# Fitting a minibinder to a pithovirus endonuclease

The chemical problem at this site was how to cover greasy side chains that lie among charged ones. On the endonuclease from Pithovirus LCPAC404, a helix presents isoleucine, methionine and tyrosine among lysines and glutamate, while neighboring loops add valine, tryptophan and more acidic groups. A partner has to bury the nonpolar surface without stranding the charges.

Target sequence: MHLPIKEIAVRKEIESAFPNIFIFNEGIIISNGENIYYPDMRAHFKMCVFIIEIDEGQHKGYDMKKEKIRIMKIYEAVEKNIVLLRFNPDEYIEDEEIKNSNMTKRYEVLNNKIKEVIDKIKGGYVFSEWLTEYKLFFDDGSKLENDTSICCSGFSITAKRRCLMKVTKEGEFCYRHKSQSTS

Starting minibinder, 66 residues: NERVREIVELMQLAGYPIDAPELARLLYQAKDPLQMNEIVPRYMRWLKSGEPREAFVAALEEWIRQ

This is the structural model for those sequences.
Amino acid sequence: MHLPIKEIAVRKEIESAFPNIFIFNEGIIISNGENIYYPDMRAHFKMCVFIIEIDEGQHKGYDMKKEKIRIMKIYEAVEKNIVLLRFNPDEYIEDEEIKNSNMTKRYEVLNNKIKEVIDKIKGGYVFSEWLTEYKLFFDDGSKLENDTSICCSGFSITAKRRCLMKVTKEGEFCYRHKSQSTS
Amino acid sequence: NERVREIVELMQLAGYPIDAPELARLLYQAKDPLQMNEIVPRYMRWLKSGEPREAFVAALEEWIRQ
């Protein structure tokens, strides 16, 4: 897709709630001079850089080692400790249930966390780790209630997660995701 | 400790041409986590500089002790 519609909406909410704090759509030049990282939002403080990333679908398809390597290269470029806040606007699992709270409630939580971080920094708190990472609305590690079912092997584009439709055999695809089968 | 190992391993995976025992030894000398995090960027800058290793390490160790 050409436009991450949810990302744009979240950026506008943060711009409205925290005017003149974040830089948007400006790259950070990383090692080798020609590589540019485009954080969704960043704010530079004396002792740290606060980065906010909108992780649609929790970025579940990503290689997490490569993501951490990329953050280390950003750390080299900015020469300050990094505070990273990842926000998932999509479904997630909490207490063995699928959650999909409305965005108004999510924005309240998001804005409160952003304010908490900014207030800490302005109050003189020093983040001592090279990377401090917060995740909002990510899976908590619990399994869905009655998770004895065999689930479809497909990926749900709408839910931005593995499909939860029941199938009878491991490796099968449900009727909606038959096209994702390679055999 | 765990922080030192994690930093050294991540820098190796990222492709930085570090001397892992040397960097670990320098990081273990840090007085606190803030100093530890100042050692890392200095080492990264030195890697790009081409300056002699012995002079850099000696100067860095002196700075750590101050």

The binder met the target mainly through helices 1 and 3. Each mutant was made from, and compared with, the best design up to that point, called the parent. All structures and all gains, losses and ties described here were computational estimates, not measurements.

## 1. p.Glu6Leu/p.Leu10Phe

In binder helix 1, Glu6 formed a salt bridge with target Lys68, and Leu10 lay against target Lys68, Ile69, Met72 and Trp130. Together, the substitutions made predicted binding far weaker, and the parent was kept. The mutant could not be docked reliably. The lost charge pair, crowding by the phenyl ring, or both could have been responsible.

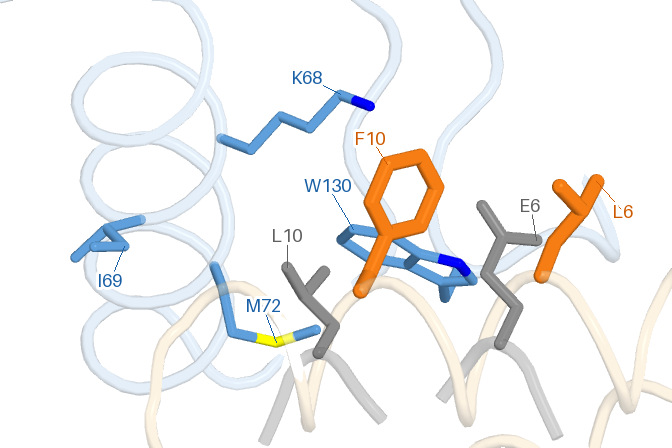
The p.Glu6Leu/p.Leu10Phe sites with target Lys68, Ile69, Met72 and Trp130, with old side chains gray, new ones orange and target residues blue. Only one of the repeated predictions is pictured each time, with dashes for its possible hydrogen bonds; the text follows the consensus of the predictions, so the two can differ.

## 2. p.Met44His

Met44, in binder helix 3, rested against target Met72 and Glu76. The model suggested that p.Met44His left affinity lower than before, so methionine stayed. No dependable complex emerged, but a polar imidazole was plausibly a poor cover for the target's methionine.

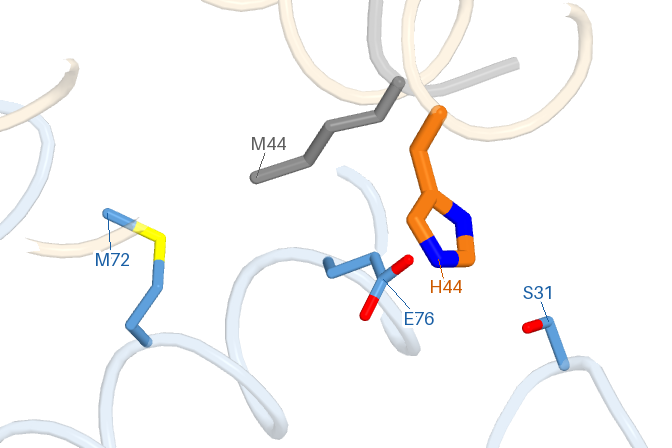
The p.Met44His substitution with target Ser31, Met72 and Glu76.

## 3. p.Lys48Arg

One turn along helix 3, binder Lys48 paired with target Glu76. The expected effect of p.Lys48Arg on affinity was beneficial, and this mutant became the parent. Arginine kept the salt bridge, and binder Pro41 gained contact with target Glu79. The longer reach and broader hydrogen-bonding edge of the guanidinium probably suited this acidic patch.

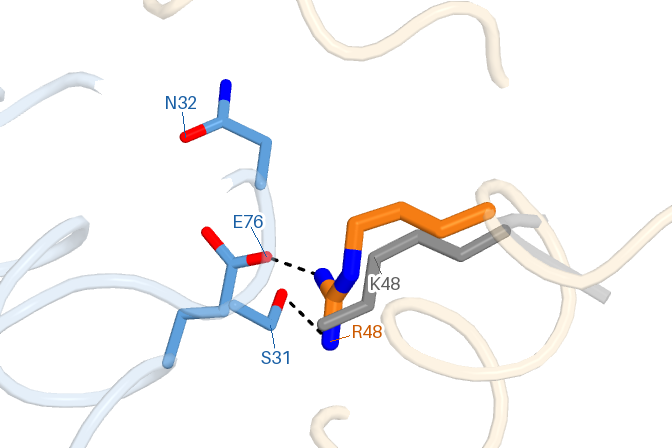
The p.Lys48Arg substitution with target Ser31, Asn32 and Glu76.

## 4. p.Pro33Asn

Pro33, near the start of binder helix 3, touched target Ser128. Introduced into this binder, p.Pro33Asn was a setback for predicted binding and was dropped. The mutant's placement was uncertain. Proline often favors the first turn of a helix, so the cost may have lain in local shape as much as in the lost contact.

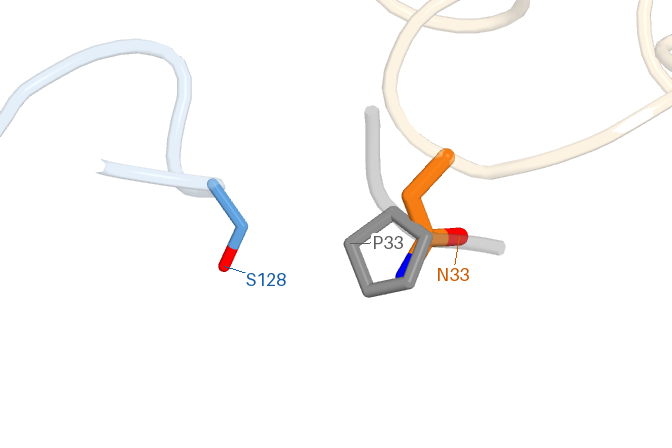
The p.Pro33Asn substitution beside target Ser128.

## 5. p.Met44His

Histidine was tried again, now alongside Arg48, with binder Met44 still lying against target Met72 and Glu76. The substitution made computed binding far weaker and was not kept. Again there was no trustworthy docking. The repeat supported a need for nonpolar character here, though the contacts did not explain the larger penalty.

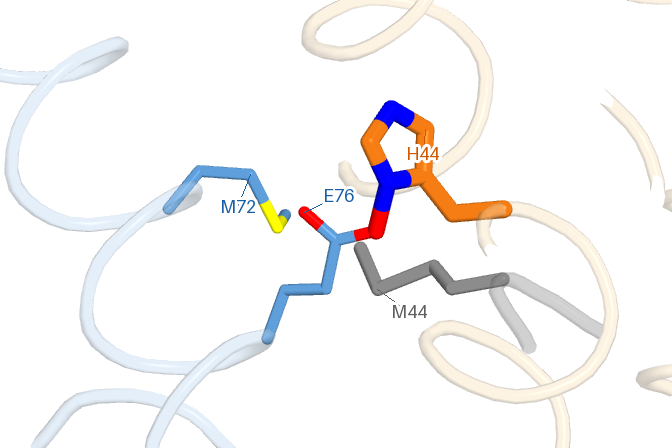
The p.Met44His substitution with target Met72 and Glu76.

## 6. p.Met44Phe

The same binder methionine, over target Met72 and Glu76, was next replaced by phenylalanine. The model suggested that p.Met44Phe raised affinity, and it was carried forward. Phe44 kept both neighbors and reached target Tyr75. Binder Glu6 and Arg48 gained salt bridges to target Lys68 and Glu79, respectively, while binder Ala14 left target Ile69. A broad nonpolar ring probably filled this space better than methionine, without histidine's need for polar partners.

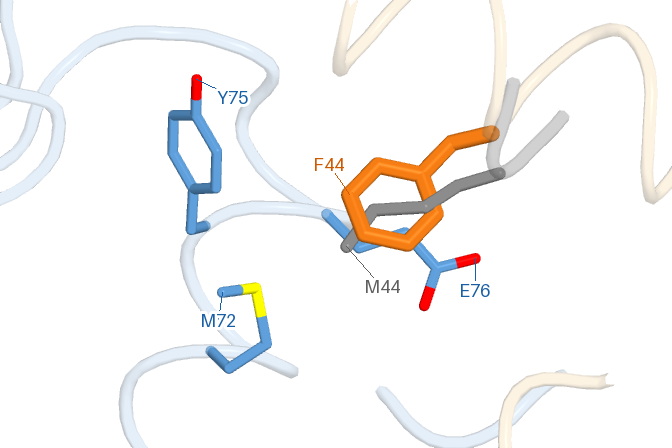
The p.Met44Phe substitution with target Met72, Tyr75 and Glu76.

## 7. p.Leu13Glu

Leu13, in binder helix 1, leaned on target Lys65 and Ile69. For p.Leu13Glu, no real effect on affinity was expected, and the parent stood. Glutamate formed a salt bridge with Lys65 but lost Ile69, apparently trading hydrophobic contact for a charge pair of similar worth.

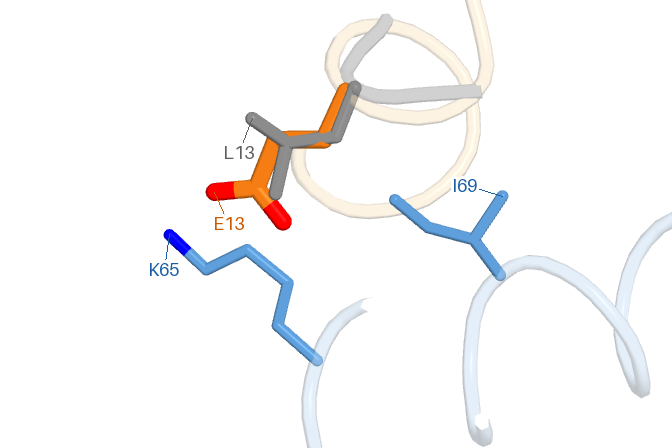
The p.Leu13Glu substitution with target Lys65 and Ile69.

## 8. p.Met11Pro

Met11, within binder helix 1, contacted target Met72. In this binder, p.Met11Pro was a severe setback for predicted binding, and methionine was retained. No credible complex was obtained. Proline lacks the amide hydrogen needed in mid-helix, so it probably distorted helix 1 as well as removing a nonpolar contact.

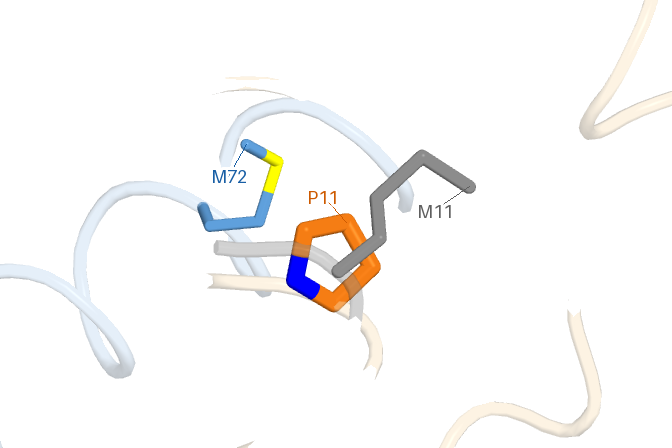
The p.Met11Pro substitution beside target Met72.

## 9. p.Phe44Val

Binder Phe44 spanned target Met72, Tyr75 and Glu76. Replacing it with valine made modelled binding far weaker, so phenylalanine stayed. The mutant found no well-defined position on the target. Hydrophobicity alone seemed insufficient: valine is short, and its β-branch is unfavorable in helices. Taken with methionine and histidine, this suggested that the position needed both reach and nonpolar surface.

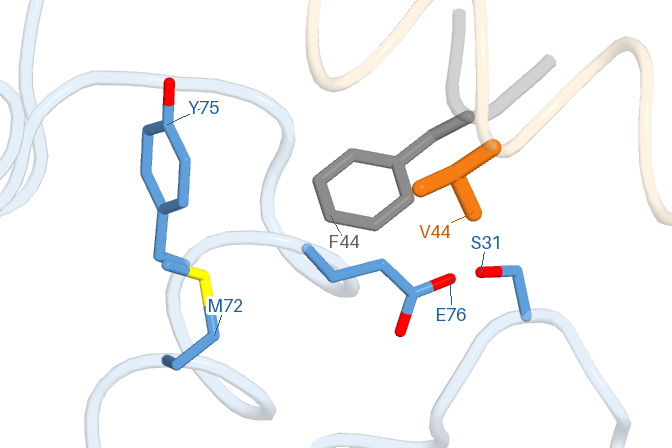
The p.Phe44Val substitution with target Ser31, Met72, Tyr75 and Glu76.

## 10. p.Tyr16Phe

Tyr16, in the binder loop after helix 1, touched target Glu76 and hydrogen-bonded to it. The model suggested that p.Tyr16Phe left affinity about where it was, and the parent was unchanged. The ring stayed against Glu76 without the hydrogen bond and, like binder Ala14, gained target Lys73. Binder Asn37 lost its backbone bond to target Tyr75, and binder Phe44 lost target Met72. The hydroxyl appeared dispensable, perhaps because the new packing compensated.

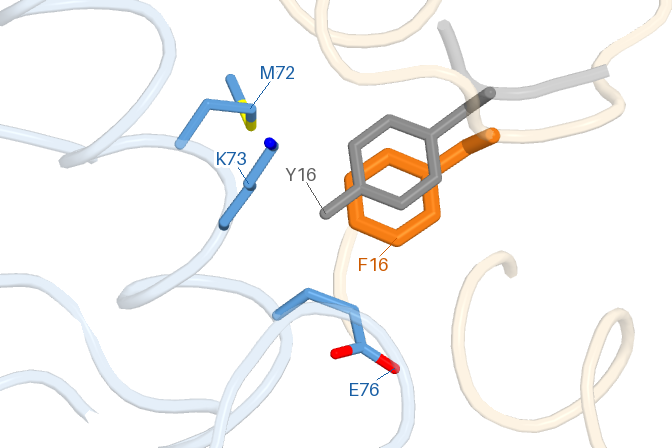
The p.Tyr16Phe substitution with target Met72, Lys73 and Glu76.

## 11. p.Arg3Lys/p.Leu34Ile

Arg3, in binder helix 1, paired with target Glu129, while Leu34, in helix 3, touched target Val126. The expected effect of the pair on affinity was negligible, and neither was adopted. Lysine preserved the salt bridge, and isoleucine contacted target Val126 and Ser128. Binder Ala14 regained target Ile69, while binder Glu6 lost its bridge to target Lys68. Both substitutions conserved their chemistry, which probably explained the tie, although opposing effects could have cancelled.

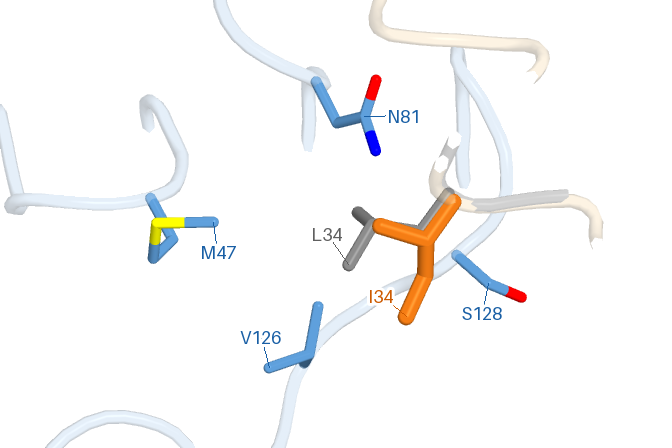
The p.Leu34Ile substitution with target Met47, Asn81, Val126 and Ser128.

## 12. p.Pro41Arg

Pro41, in the middle of binder helix 3, only grazed target Tyr75 and Glu79. Introduced here, p.Pro41Arg improved predicted binding and gave the next parent.

Arg41 lay against Glu79, without a clear salt bridge. Binder Asn37 gained a hydrogen bond to target Asn81, and binder Ala14 and Pro33 gained target Lys73 and Ser128, respectively. Binder Tyr16 lost its hydrogen bond to target Glu76, while binder Val40 and Arg45 lost their packing against target Tyr75 and Glu79. Positive charge near an acid and a more regular helix were both plausible causes, and the scattered changes could not separate them.

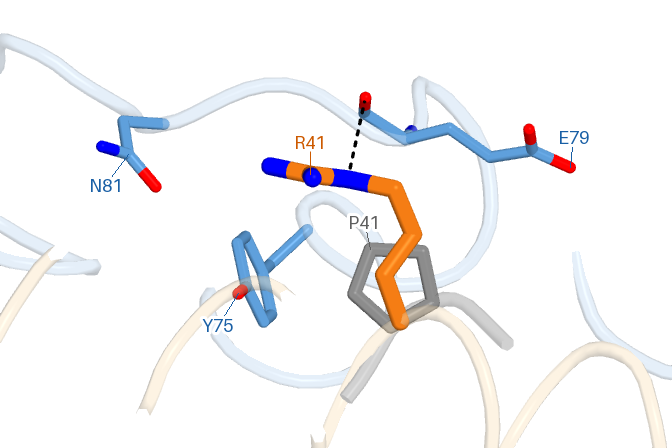
The p.Pro41Arg substitution with target Tyr75, Glu79 and Asn81.

## 13. p.Leu13Glu

In this parent, binder Leu13 contacted target Ile69. Changing it to glutamate made predicted binding essentially no different, and leucine remained. Glu13 kept Ile69 and also formed a salt bridge with target Lys65, while contact with target Lys73 passed from binder Ala14 to Tyr16. An exposed charge pair may earn little, because both partners are already well solvated.

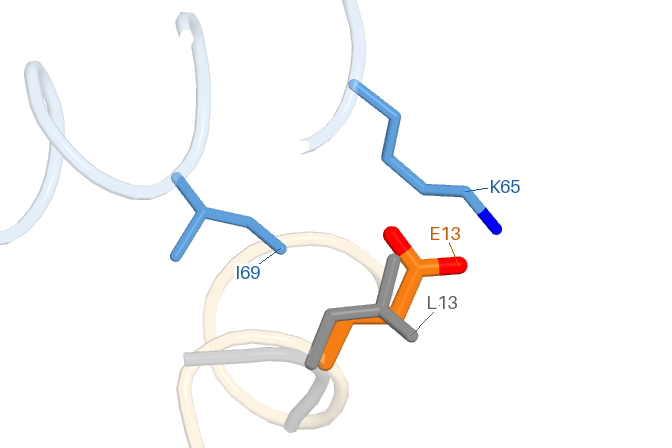
The p.Leu13Glu substitution with target Lys65 and Ile69.

## 14. p.Leu34Met

Binder Leu34 now rested against target Ser128. The model suggested that p.Leu34Met left affinity much the same, so it was not carried forward. Methionine reached target Val126 as well as Ser128. This loop surface seemed to accept medium-sized nonpolar side chains without much regard for shape.

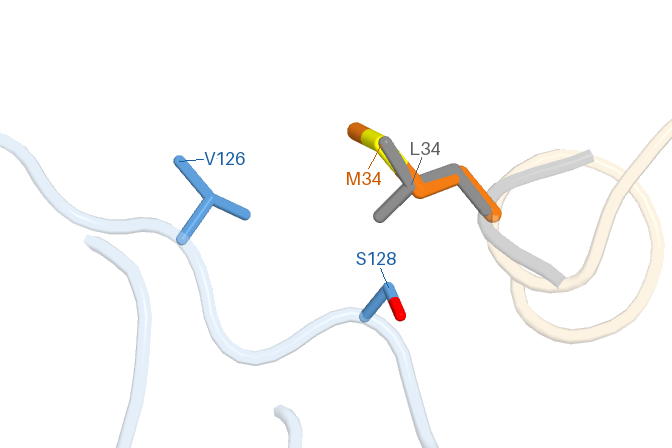
The p.Leu34Met substitution with target Val126 and Ser128.

## 15. p.Tyr28Asn/p.Asn37Pro

Tyr28, in binder helix 2, had no persistent target contact. Asn37, in helix 3, touched target Trp130 and hydrogen-bonded to target Asn81 and the backbone of Ser128. The expected effect of the two substitutions on affinity was beneficial, and both entered the parent.

Asn28 likewise made no lasting contact. Pro37 gave up asparagine's hydrogen bonds but nestled against Asn81 and Trp130, and its backbone bonded to target Tyr75. Binder Ala14 moved from target Lys73 to Ile69, binder Tyr16 recovered its bond to target Glu76, and binder Val40 returned to Tyr75. Binder Glu6 and Pro33 lost target Lys68 and Ser128, respectively. A compact ring may have fitted well beside the tryptophan, but neither substitution was tested alone, and position 28 could have acted through the fold.

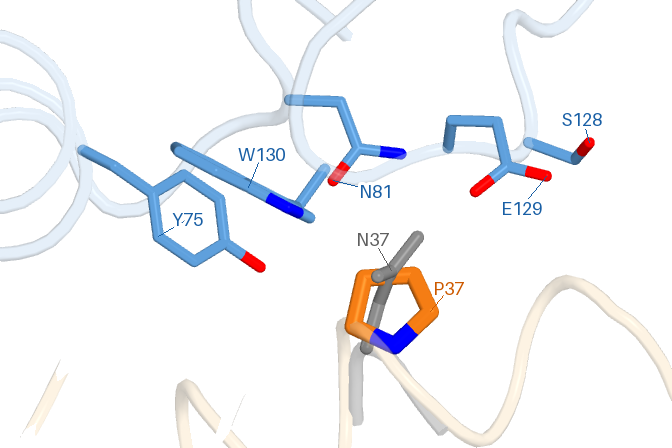
The p.Asn37Pro substitution with target Tyr75, Asn81, Ser128, Glu129 and Trp130.

## 16. p.Met11His/p.Arg48Tyr

Binder Met11 touched target Met72, and binder Arg48 bridged target Glu76 and Glu79. Introduced together, p.Met11His/p.Arg48Tyr was a major setback for computed binding, and the parent was retained. The model could not settle on a bound arrangement. Histidine brought polarity to a nonpolar contact and tyrosine removed the charge facing the glutamates, so either could have contributed.

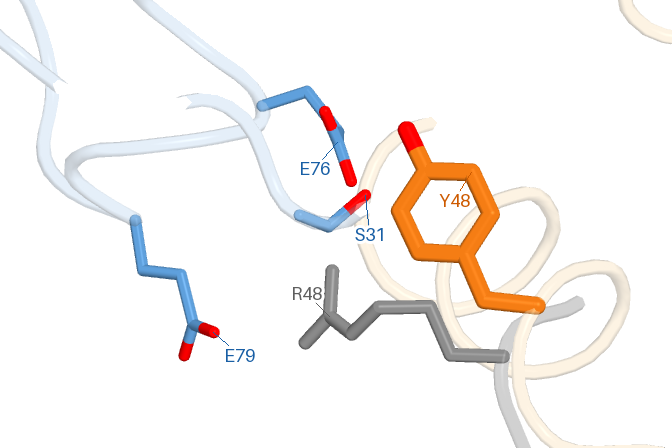
The p.Arg48Tyr substitution, laid onto the parent's pose, with target Ser31, Glu76 and Glu79.

## 17. p.Ala14Arg

Ala14, toward the end of binder helix 1, sat against target Ile69. The p.Ala14Arg substitution made predicted binding far weaker and was discarded. The mutant had no reliable docked structure. Arginine was probably too large for so close an approach, and its charge may have been repelled by the lysines of the target helix.

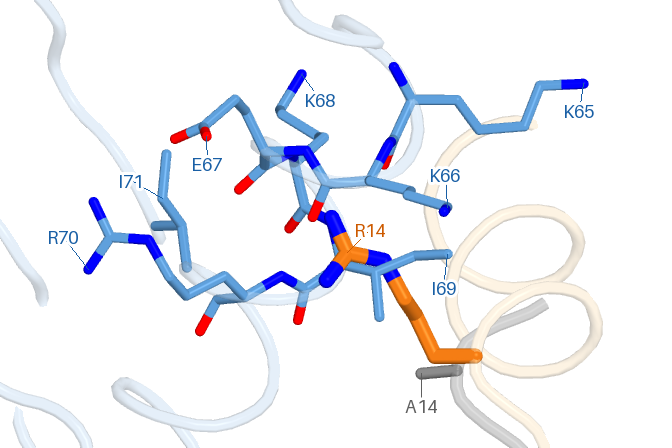
The p.Ala14Arg substitution, laid onto the parent's pose, with the target stretch from Lys65 to Ile71, including Ile69.

## The final design and what the target favored

The best design was mutant 15, carrying p.Tyr28Asn/p.Asn37Pro/p.Pro41Arg/p.Met44Phe/p.Lys48Arg. Its predicted binding was far better than that of the starting design, and its interface was modelled with confidence.

Final sequence: NERVREIVELMQLAGYPIDAPELARLLNQAKDPLQMPEIVRRYFRWLRSGEPREAFVAALEEWIRQ

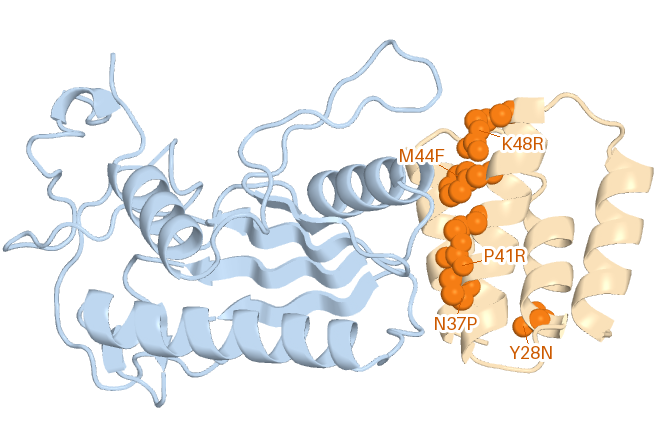
The final complex, with the target pale blue, the binder pale orange and side chains that differ from the start as orange spheres.

The predictions favored a nonpolar center over target Ile69, Met72, Tyr75 and Trp130. Binder Ile7, Leu10, Met11 and Ala14 covered it from helix 1, and Pro37, Val40 and Phe44 from helix 3. Position 44 did best with a large hydrophobic ring, and position 14 did better with alanine than with arginine. Proline at 37 was supported only in combination with Asn28.

Beside that center, the predictions favored positive charge facing target Glu76 and Glu79. Binder Arg48 bridged both, Arg45 paired with Glu79, and Arg41 lay against Glu79 while hydrogen-bonding to target Tyr75 and Asn81. Across the site, binder Arg3 paired with target Glu129. The margins were more forgiving, accepting leucine or glutamate at binder position 13, tyrosine or phenylalanine at 16, and several nonpolar side chains at 34.

The predictions argued against histidine or valine at binder position 44, proline at 11, a bulky cation at 14 and asparagine in place of Pro33. The paired changes at 6 and 10, and at 11 and 48, were also disfavored, although their individual costs remained unknown.